# Reading a minibinder interface on a bacterial FABP family protein

The binder covers a patch of strands and loops on its target, a bacterial FABP family protein. Aromatic and aliphatic side chains mingle there with prolines and charged groups. Every binding effect described here comes from structure prediction, so both poses and outcomes are computed rather than measured.

Target sequence: MATALPTVLASLIGTFAGAGAGEFPTVDPFRYREEVSFVSNGSPVLAYRQRTWDPDSGRPMHAEDGFLRLAGDTRVELLLAHSFGLTEVQEGDLEVEGAPGGVLRLRLASTAIGVAGSAKPVDAVRRELTLDGDALLSELWMSYDGVQSQHLVSELHRVG

Starting minibinder: HRELTPEERRRRKRRWFRRLVRRNRRRAREHRVSEEDFRAFLREVREAYELILESDEDVPTAQNPLYGNEAQDLAVLIVRFFEENPLPQ

Backbone model:
Amino acid sequence: MATALPTVLASLIGTFAGAGAGEFPTVDPFRYREEVSFVSNGSPVLAYRQRTWDPDSGRPMHAEDGFLRLAGDTRVELLLAHSFGLTEVQEGDLEVEGAPGGVLRLRLASTAIGVAGSAKPVDAVRRELTLDGDALLSELWMSYDGVQSQHLVSELHRVG
Amino acid sequence: HRELTPEERRRRKRRWFRRLVRRNRRRAREHRVSEEDFRAFLREVREAYELILESDEDVPTAQNPLYGNEAQDLAVLIVRFFEENPLPQ
Repeated sequence: MATALPTVLASLIGTFAGAGAGEFPTVDPFRYREEVSFVSNGSPVLAYRQRTWDPDSGRPMHAEDGFLRLAGDTRVELLLAHSFGLTEVQEGDLEVEGAPGGVLRLRLASTAIGVAGSAKPVDAVRRELTLDGDALLSELWMSYDGVQSQHLVSELHRVG
Repeated sequence: HRELTPEERRRRKRRWFRRLVRRNRRRAREHRVSEEDFRAFLREVREAYELILESDEDVPTAQNPLYGNEAQDLAVLIVRFFEENPLPQ
């Protein structure tokens, strides 16, 4: 029994699939198919994986891998590597509304970003994840030069 | 695994820029931006585009929307313009 992982984080375990849309100033508005999974590794840490594809061609788009950690009663950390050549540490808050199985909300902001030499500069990333039953809403905002310029919204549902 | 020729890269950048200008012209009309203010904005956008033409960077796409340091500077310019010219209430 993995009783070291809080019950509310255990609700994230599984696979979610759906679609999203992006708004970036330098490209036409676009859509994508997305899958997100959280896997328990036998500790109070969840392995996180995210993949997206072009909905028409099936061509891979963005990918992330990392670990979601509980850092206190209401604090969370998300450590990530992005396929676009970024690494980041995200820190923020966990909120739960209602009884067990209520709405879980994570609000995370980058506190450290690493950029590979060939990657594009990004100076901040902010994320919100909302789990309501089997529905997972994921939002991401990215900034460059102090300006928040990119936004992604994904609407996902549990598939396994 | 064929690399694009310099001319093919230039054509890609030109097409991308035309679409970007068209999108922002439509948005400026929705935001009721004056022709004078839009022309001034377009001059700045063209200057940023010239830097992109001179660079080795490819153009941003839905598959790689963050591609290019110069394209990131252009993104900032666009965002700031529409923050200063929000949709009419």

The binder reaches this surface with its first helix, its third helix and the loop before the third. Replacements are always in the binder, and each candidate is compared with the current lead, initially the starting design.

## 1. Positions 16 and 63

Q: First-helix Trp16 rests on target Thr26 and hydrogen-bonds to its backbone, while loop residue Gln63 bonds to target Asp54. What follows from Trp16 to Phe with Gln63 to Gly?

A: A large predicted loss, with no reliable pose. Neither new side chain can form a hydrogen bond, and either omission could matter.

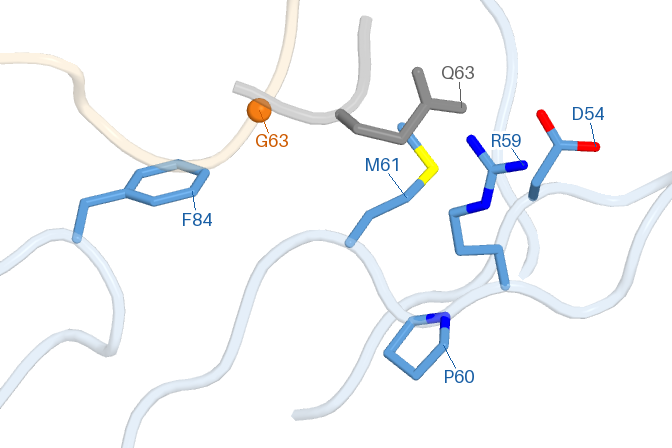
Gln63 to Gly, overlaid on the earlier pose near target Asp54 and Met61, with the old side chain gray, the new orange and target residues blue. These views use one predicted model apiece and draw its polar contacts as dashes; the text goes by what most predictions agree on, which may be fewer bonds.

## 2. Positions 67 and 72

Q: Loop residue Tyr67 lies against target Lys120. Third-helix Gln72 contacts target Tyr144 and hydrogen-bonds to Gln150 and the Pro121 backbone. How do Tyr67 to His and Gln72 to Arg fare?

A: The modelled interaction gets stronger, and this becomes the current lead. His67 finds no regular partner, but Arg72 keeps Tyr144 and forms salt bridges with target Asp123 and Asp145. Charge pairing may help, though neither replacement is tested alone.

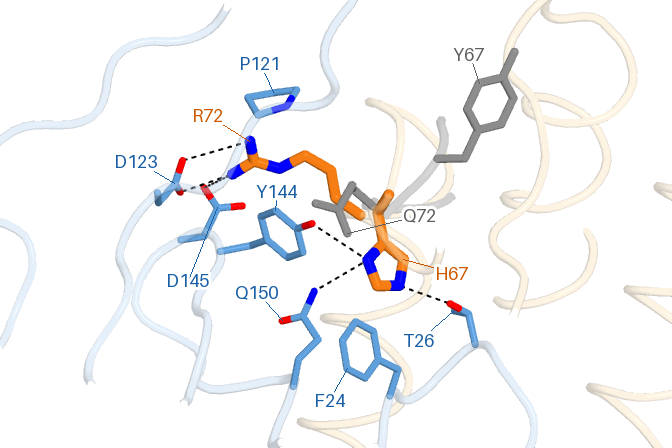
Gln72 to Arg and Tyr67 to His, with target Asp123, Tyr144 and Asp145.

## 3. Positions 66, 70 and 83

Q: Loop residue Leu66 touches target Lys120 and Met142; third-helix Glu70 and Glu83 have no lasting contacts. What about Leu66 to Met, Glu70 to His and Glu83 to Gln?

A: The set is predicted to be harmless, but no improvement, so the lead stays. Met66 shifts to target Phe24 and Tyr144, perhaps an even trade. His70 stays unengaged, and Gln83 only grazes target Val147 and Gln148.

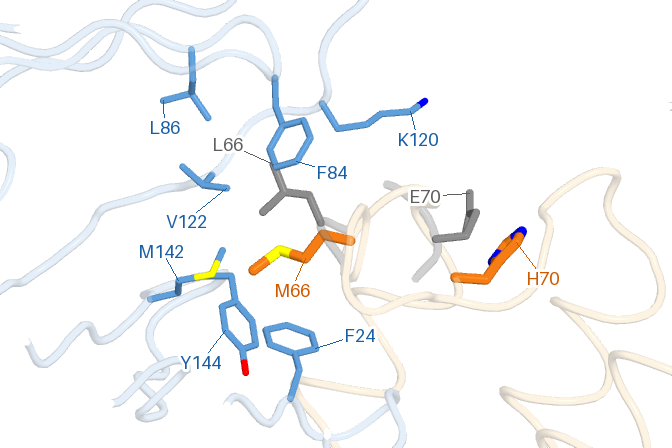
Leu66 to Met and Glu70 to His, with target Phe24, Met142 and Tyr144.

## 4. Positions 20, 62 and 74

Q: First-helix Leu20 and third-helix Leu74 both meet target Thr26, and loop residue Ala62 meets target Phe30. What happens with Leu20 to Asn, Ala62 to Val and Leu74 to Tyr?

A: This candidate scores far below the lead. Asn20 bonds to the target's Pro25 backbone and the others keep their partners, but binder Val76 loses target Tyr144 and binder Arg80 loses target Val147. Altered bulk may unseat the third helix.

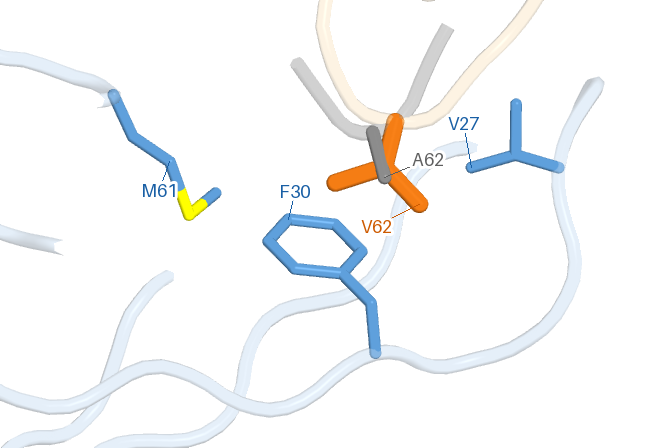
Ala62 to Val, with target Val27, Phe30 and Met61.

## 5. Positions 63 and 80

Q: Gln63 now bonds to the backbone of target Pro60, and third-helix Arg80 leans on target Val147. Where do Gln63 to Ile and Arg80 to Gln take us?

A: To a predicted loss. Ile63 trades the hydrogen bond for contact with target Arg59 and Met61, while the shorter Gln80 hardly reaches Val147. Either could contribute.

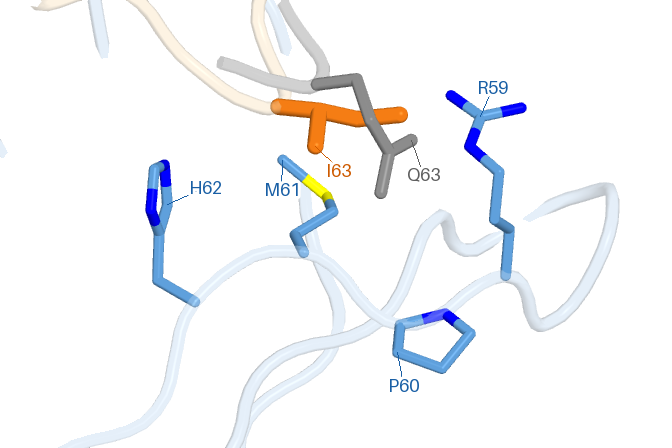
Gln63 to Ile, with target Arg59, Pro60 and Met61.

## 6. Positions 66, 68 and 72

Q: Leu66 contacts target Lys120 and Met142, loop residue Gly68 skims that lysine, and Arg72 pairs with the two target aspartates. What comes of Leu66 to Tyr, Gly68 to Tyr and Arg72 to Met?

A: The modelled interaction gets weaker. Tyr66 bonds to target Gln150 but leaves Met142, and Tyr68 adds little. Neutral Met72 lies against target Lys120 and Tyr144 without salt bridges, one plausible cost.

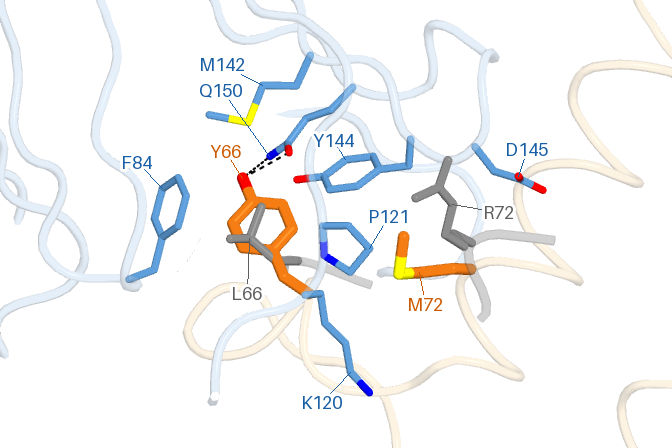
Leu66 to Tyr and Arg72 to Met, with target Lys120, Tyr144 and Gln150.

## 7. Positions 66 and 69

Q: Leu66 sits against target Lys120 and Met142, while third-helix Asn69 has no consistent partner. How does Leu66 to Met with Asn69 to Leu compare?

A: It is expected to be a weaker binder. Met66 touches only target Tyr144, Leu69 finds nothing, and binder Arg72 loses target Asp145. Methionine was tolerated in candidate 3, so its companions probably matter.

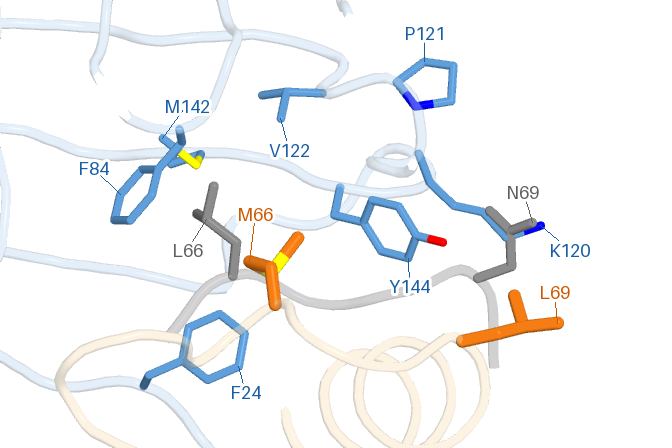
Leu66 to Met and Asn69 to Leu, with target Lys120, Met142 and Tyr144.

## 8. Position 63

Q: Gln63 hydrogen-bonds to the target's Pro60 backbone. What does Gln63 to Ile do alone?

A: It is predicted to be very harmful, leaving no dependable pose. This lead may need the hydrogen bond, though that does not explain why candidate 5 suffers less.

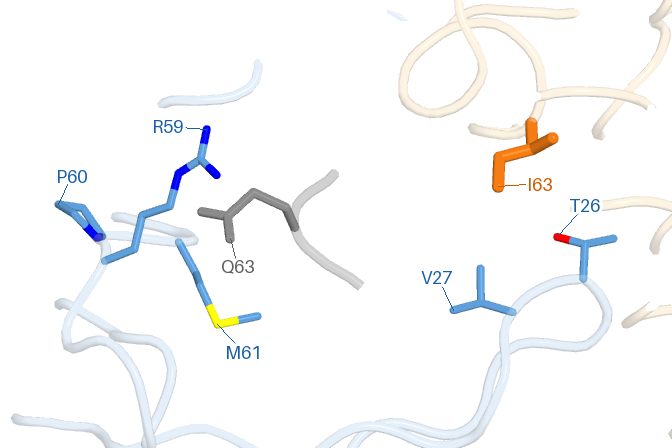
Gln63 to Ile, overlaid on the earlier pose near target Arg59, Pro60 and Met61.

## 9. Position 74

Q: Leu74 rests against target Thr26. What is the effect of Leu74 to Phe?

A: The modelled interaction gets much weaker. Phe74 still touches Thr26, but binder Arg72 gives up target Asp145 and meets Lys120. A rigid ring may fit poorly here and shift the helix, consistent with the tyrosine in candidate 4.

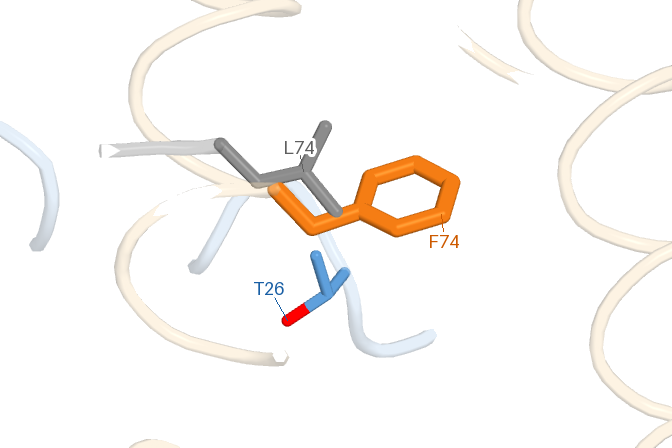
Leu74 to Phe, beside target Thr26.

## 10. Positions 20 and 63

Q: Leu20 covers target Thr26, and Gln63 bonds to the target's Pro60 backbone. How does the design respond to Leu20 to Ser and Gln63 to Met?

A: With a large predicted loss and an uncertain pose. Serine offers little nonpolar surface and methionine cannot donate the hydrogen bond, so two supports may go together.

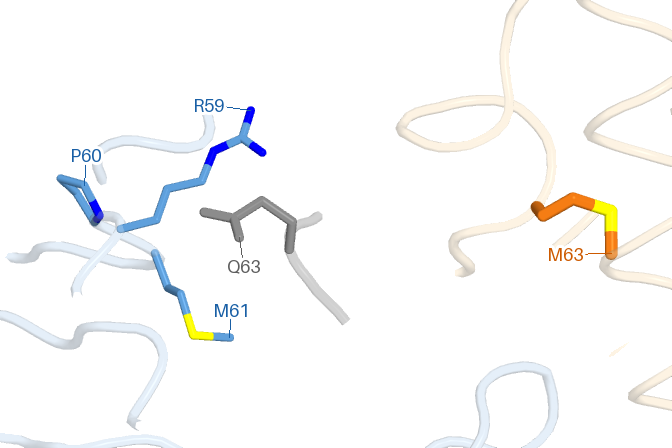
Gln63 to Met, overlaid on the earlier pose near target Pro60 and Met61.

## 11. Positions 70, 75 and 83

Q: In the third helix, Ala75 touches target Pro25, while Glu70 and Glu83 lack stable partners. What results from Glu70 to His, Ala75 to Asp and Glu83 to Gln?

A: A predicted gain, and all three enter the current lead. Asp75 keeps Pro25 and hydrogen-bonds to target Tyr144, whose hydroxyl suits a carboxylate. Binder Val76 also reaches target Asp145. His70 and Gln83 contact little and appeared in the unimproved candidate 3, which suggests a role for Asp75 without isolating it.

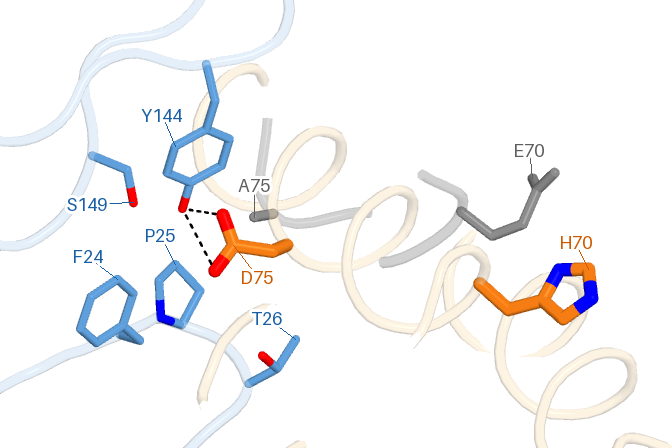
Ala75 to Asp and Glu70 to His, with target Pro25, Thr26 and Tyr144.

## 12. Positions 63 and 71

Q: Gln63 now lies against target Met61, and third-helix Ala71 brushes target Thr26. What do Gln63 to Asp and Ala71 to Met bring?

A: The candidate scores below the lead. Asp63 adds a salt bridge to target Arg59, and Met71 settles on Thr26. However, binder Arg72 and Val76 lose target Asp145, and Val76 also loses target Val147, so local additions may come at the third helix's expense.

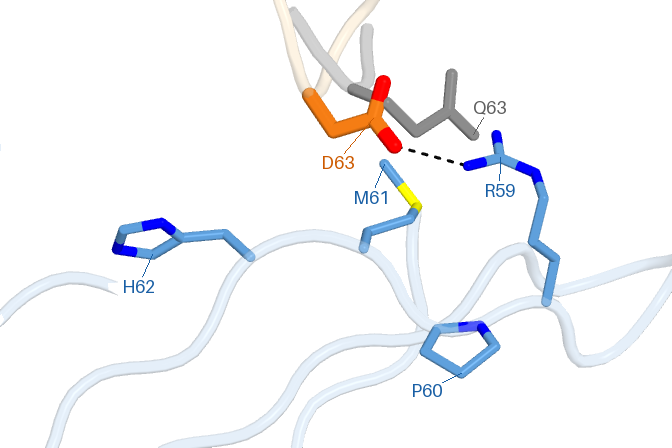
Gln63 to Asp, with target Arg59 and Met61.

## 13. Positions 63, 79 and 83

Q: Gln63 touches target Met61, third-helix Val79 spans target Pro25 and Val147, and Gln83 skims target Gln148. What about Gln63 to Tyr, Val79 to Leu and Gln83 to Thr?

A: Together they are predicted to be harmful. Tyr63 bonds to target Asp54, but Leu79 swaps Val147 for target Ser149, and Thr83 has no partner. The longer leucine may fit less well, though the cause is unresolved.

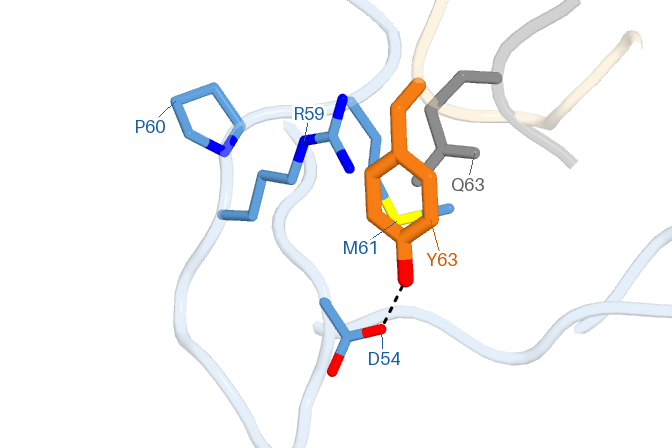
Gln63 to Tyr, with target Asp54, Arg59 and Met61.

## 14. Positions 16 and 65

Q: Trp16 holds target Thr26 through packing and a backbone hydrogen bond; loop residue Pro65 meets target Phe24. How do Trp16 to Leu and Pro65 to Leu fare?

A: This is expected to be a much weaker binder. Leu16 disengages, while Leu65 keeps Phe24. Losing the indole, as in candidate 1, may be costly, and so may losing proline's restraint on the loop.

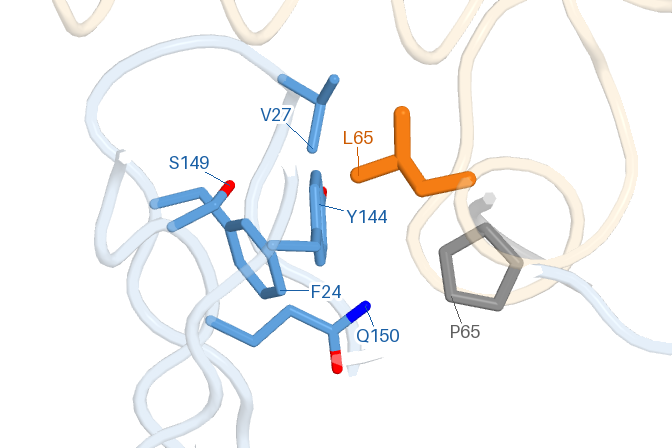
Pro65 to Leu, with target Phe24, Tyr144 and Gln150.

## 15. Positions 69, 74 and 80

Q: Asn69 now bonds to target Lys120, Leu74 touches target Thr26, and Arg80 contacts target Val147 and the Asp145 backbone. What follows from Asn69 to Tyr, Leu74 to Arg and Arg80 to Tyr?

A: The candidate scores far below the lead and has no trustworthy pose. Putting charge in place of a packed leucine is one suspect, but two hydrogen-bonding residues change as well.

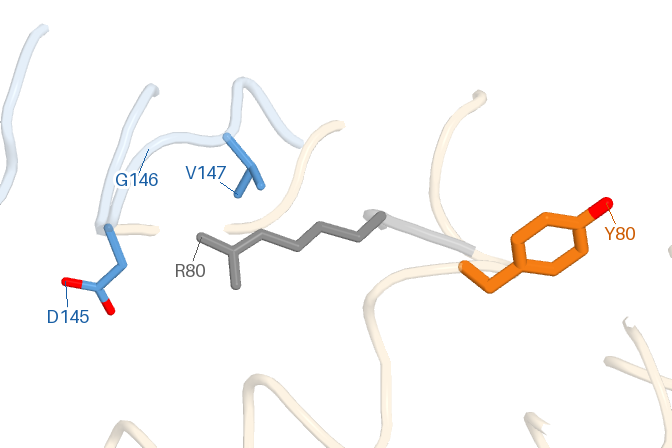
Arg80 to Tyr, overlaid on the earlier pose near target Asp145 and Val147.

## 16. Position 63

Q: In this lead, Gln63 lies against target Met61 without a hydrogen bond. What does Gln63 to Ile do here?

A: It is predicted to be helpful and gives the new current lead. Ile63 keeps Met61, and binder Leu66 gains target Leu86 and Ala119, although binder Arg72 loses target Asp145. Unlike in candidate 8, position 63 has no hydrogen bond to forfeit, which may let a nonpolar side chain pay off.

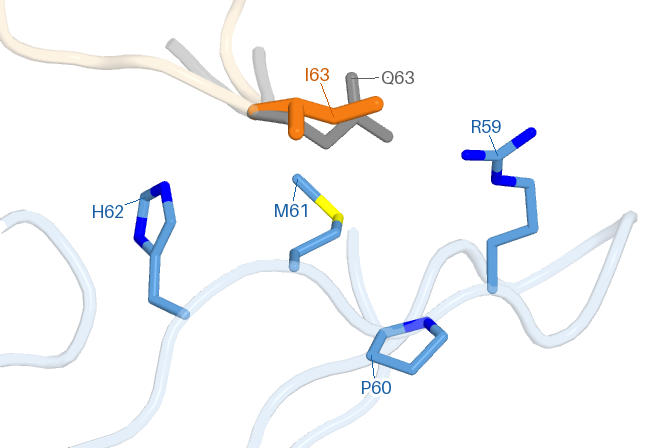
Gln63 to Ile, with target Pro60 and Met61.

## 17. Position 66

Q: Leu66 now nestles among target Phe84, Leu86, Ala119 and Met142. What happens with Leu66 to Ile?

A: The modelled interaction gets much weaker. Ile66 retains only Phe84 from that group and picks up target Lys120, while binder Asn69 loses its bond to that lysine. Branching nearer the backbone probably keeps isoleucine from filling the same pocket.

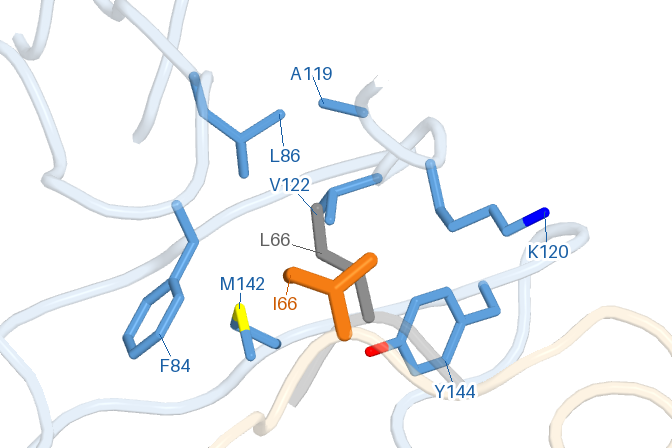
Leu66 to Ile, with target Phe84, Leu86, Ala119 and Met142.

## What the target asks of a binder

Candidate 16 is the best overall, scoring far above the start with a confidently predicted interface. It carries Gln63 to Ile, Tyr67 to His, Glu70 to His, Gln72 to Arg, Ala75 to Asp and Glu83 to Gln.

Final minibinder: HRELTPEERRRRKRRWFRRLVRRNRRRAREHRVSEEDFRAFLREVREAYELILESDEDVPTAINPLHGNHARDLDVLIVRFFQENPLPQ

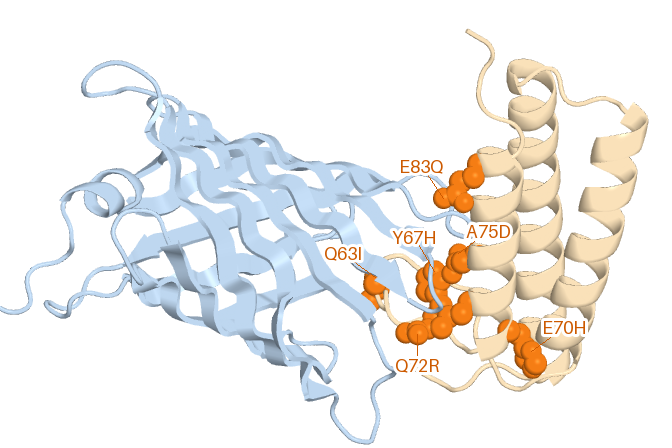
The final complex, with the target pale blue, the binder pale orange and side chains that differ from the start as orange spheres.

The predictions favor surrounding target Pro25 and Thr26 with a hydrogen-bonding tryptophan at binder position 16, leucines at 20 and 74, and an aspartate at 75 that bonds to target Thr26 and Tyr144. Binder Arg19 and Arg23 pair with target Asp28 in the final model, though neither is varied.

In the binder's loop, they favor leucine at 66 for the nonpolar pocket, and isoleucine at 63 against target Met61, but only in the later background. Along the third helix, they favor keeping Arg72 against target Lys120 and Tyr144, with Val76, Val79 and Arg80 covering target Val147.

The changes to avoid, on these predictions, are an aromatic ring at 74, isoleucine at 66 and, less certainly, smaller residues at 16 or 20. An added contact need not bring a predicted gain, and the same replacement can reverse its effect when other positions change.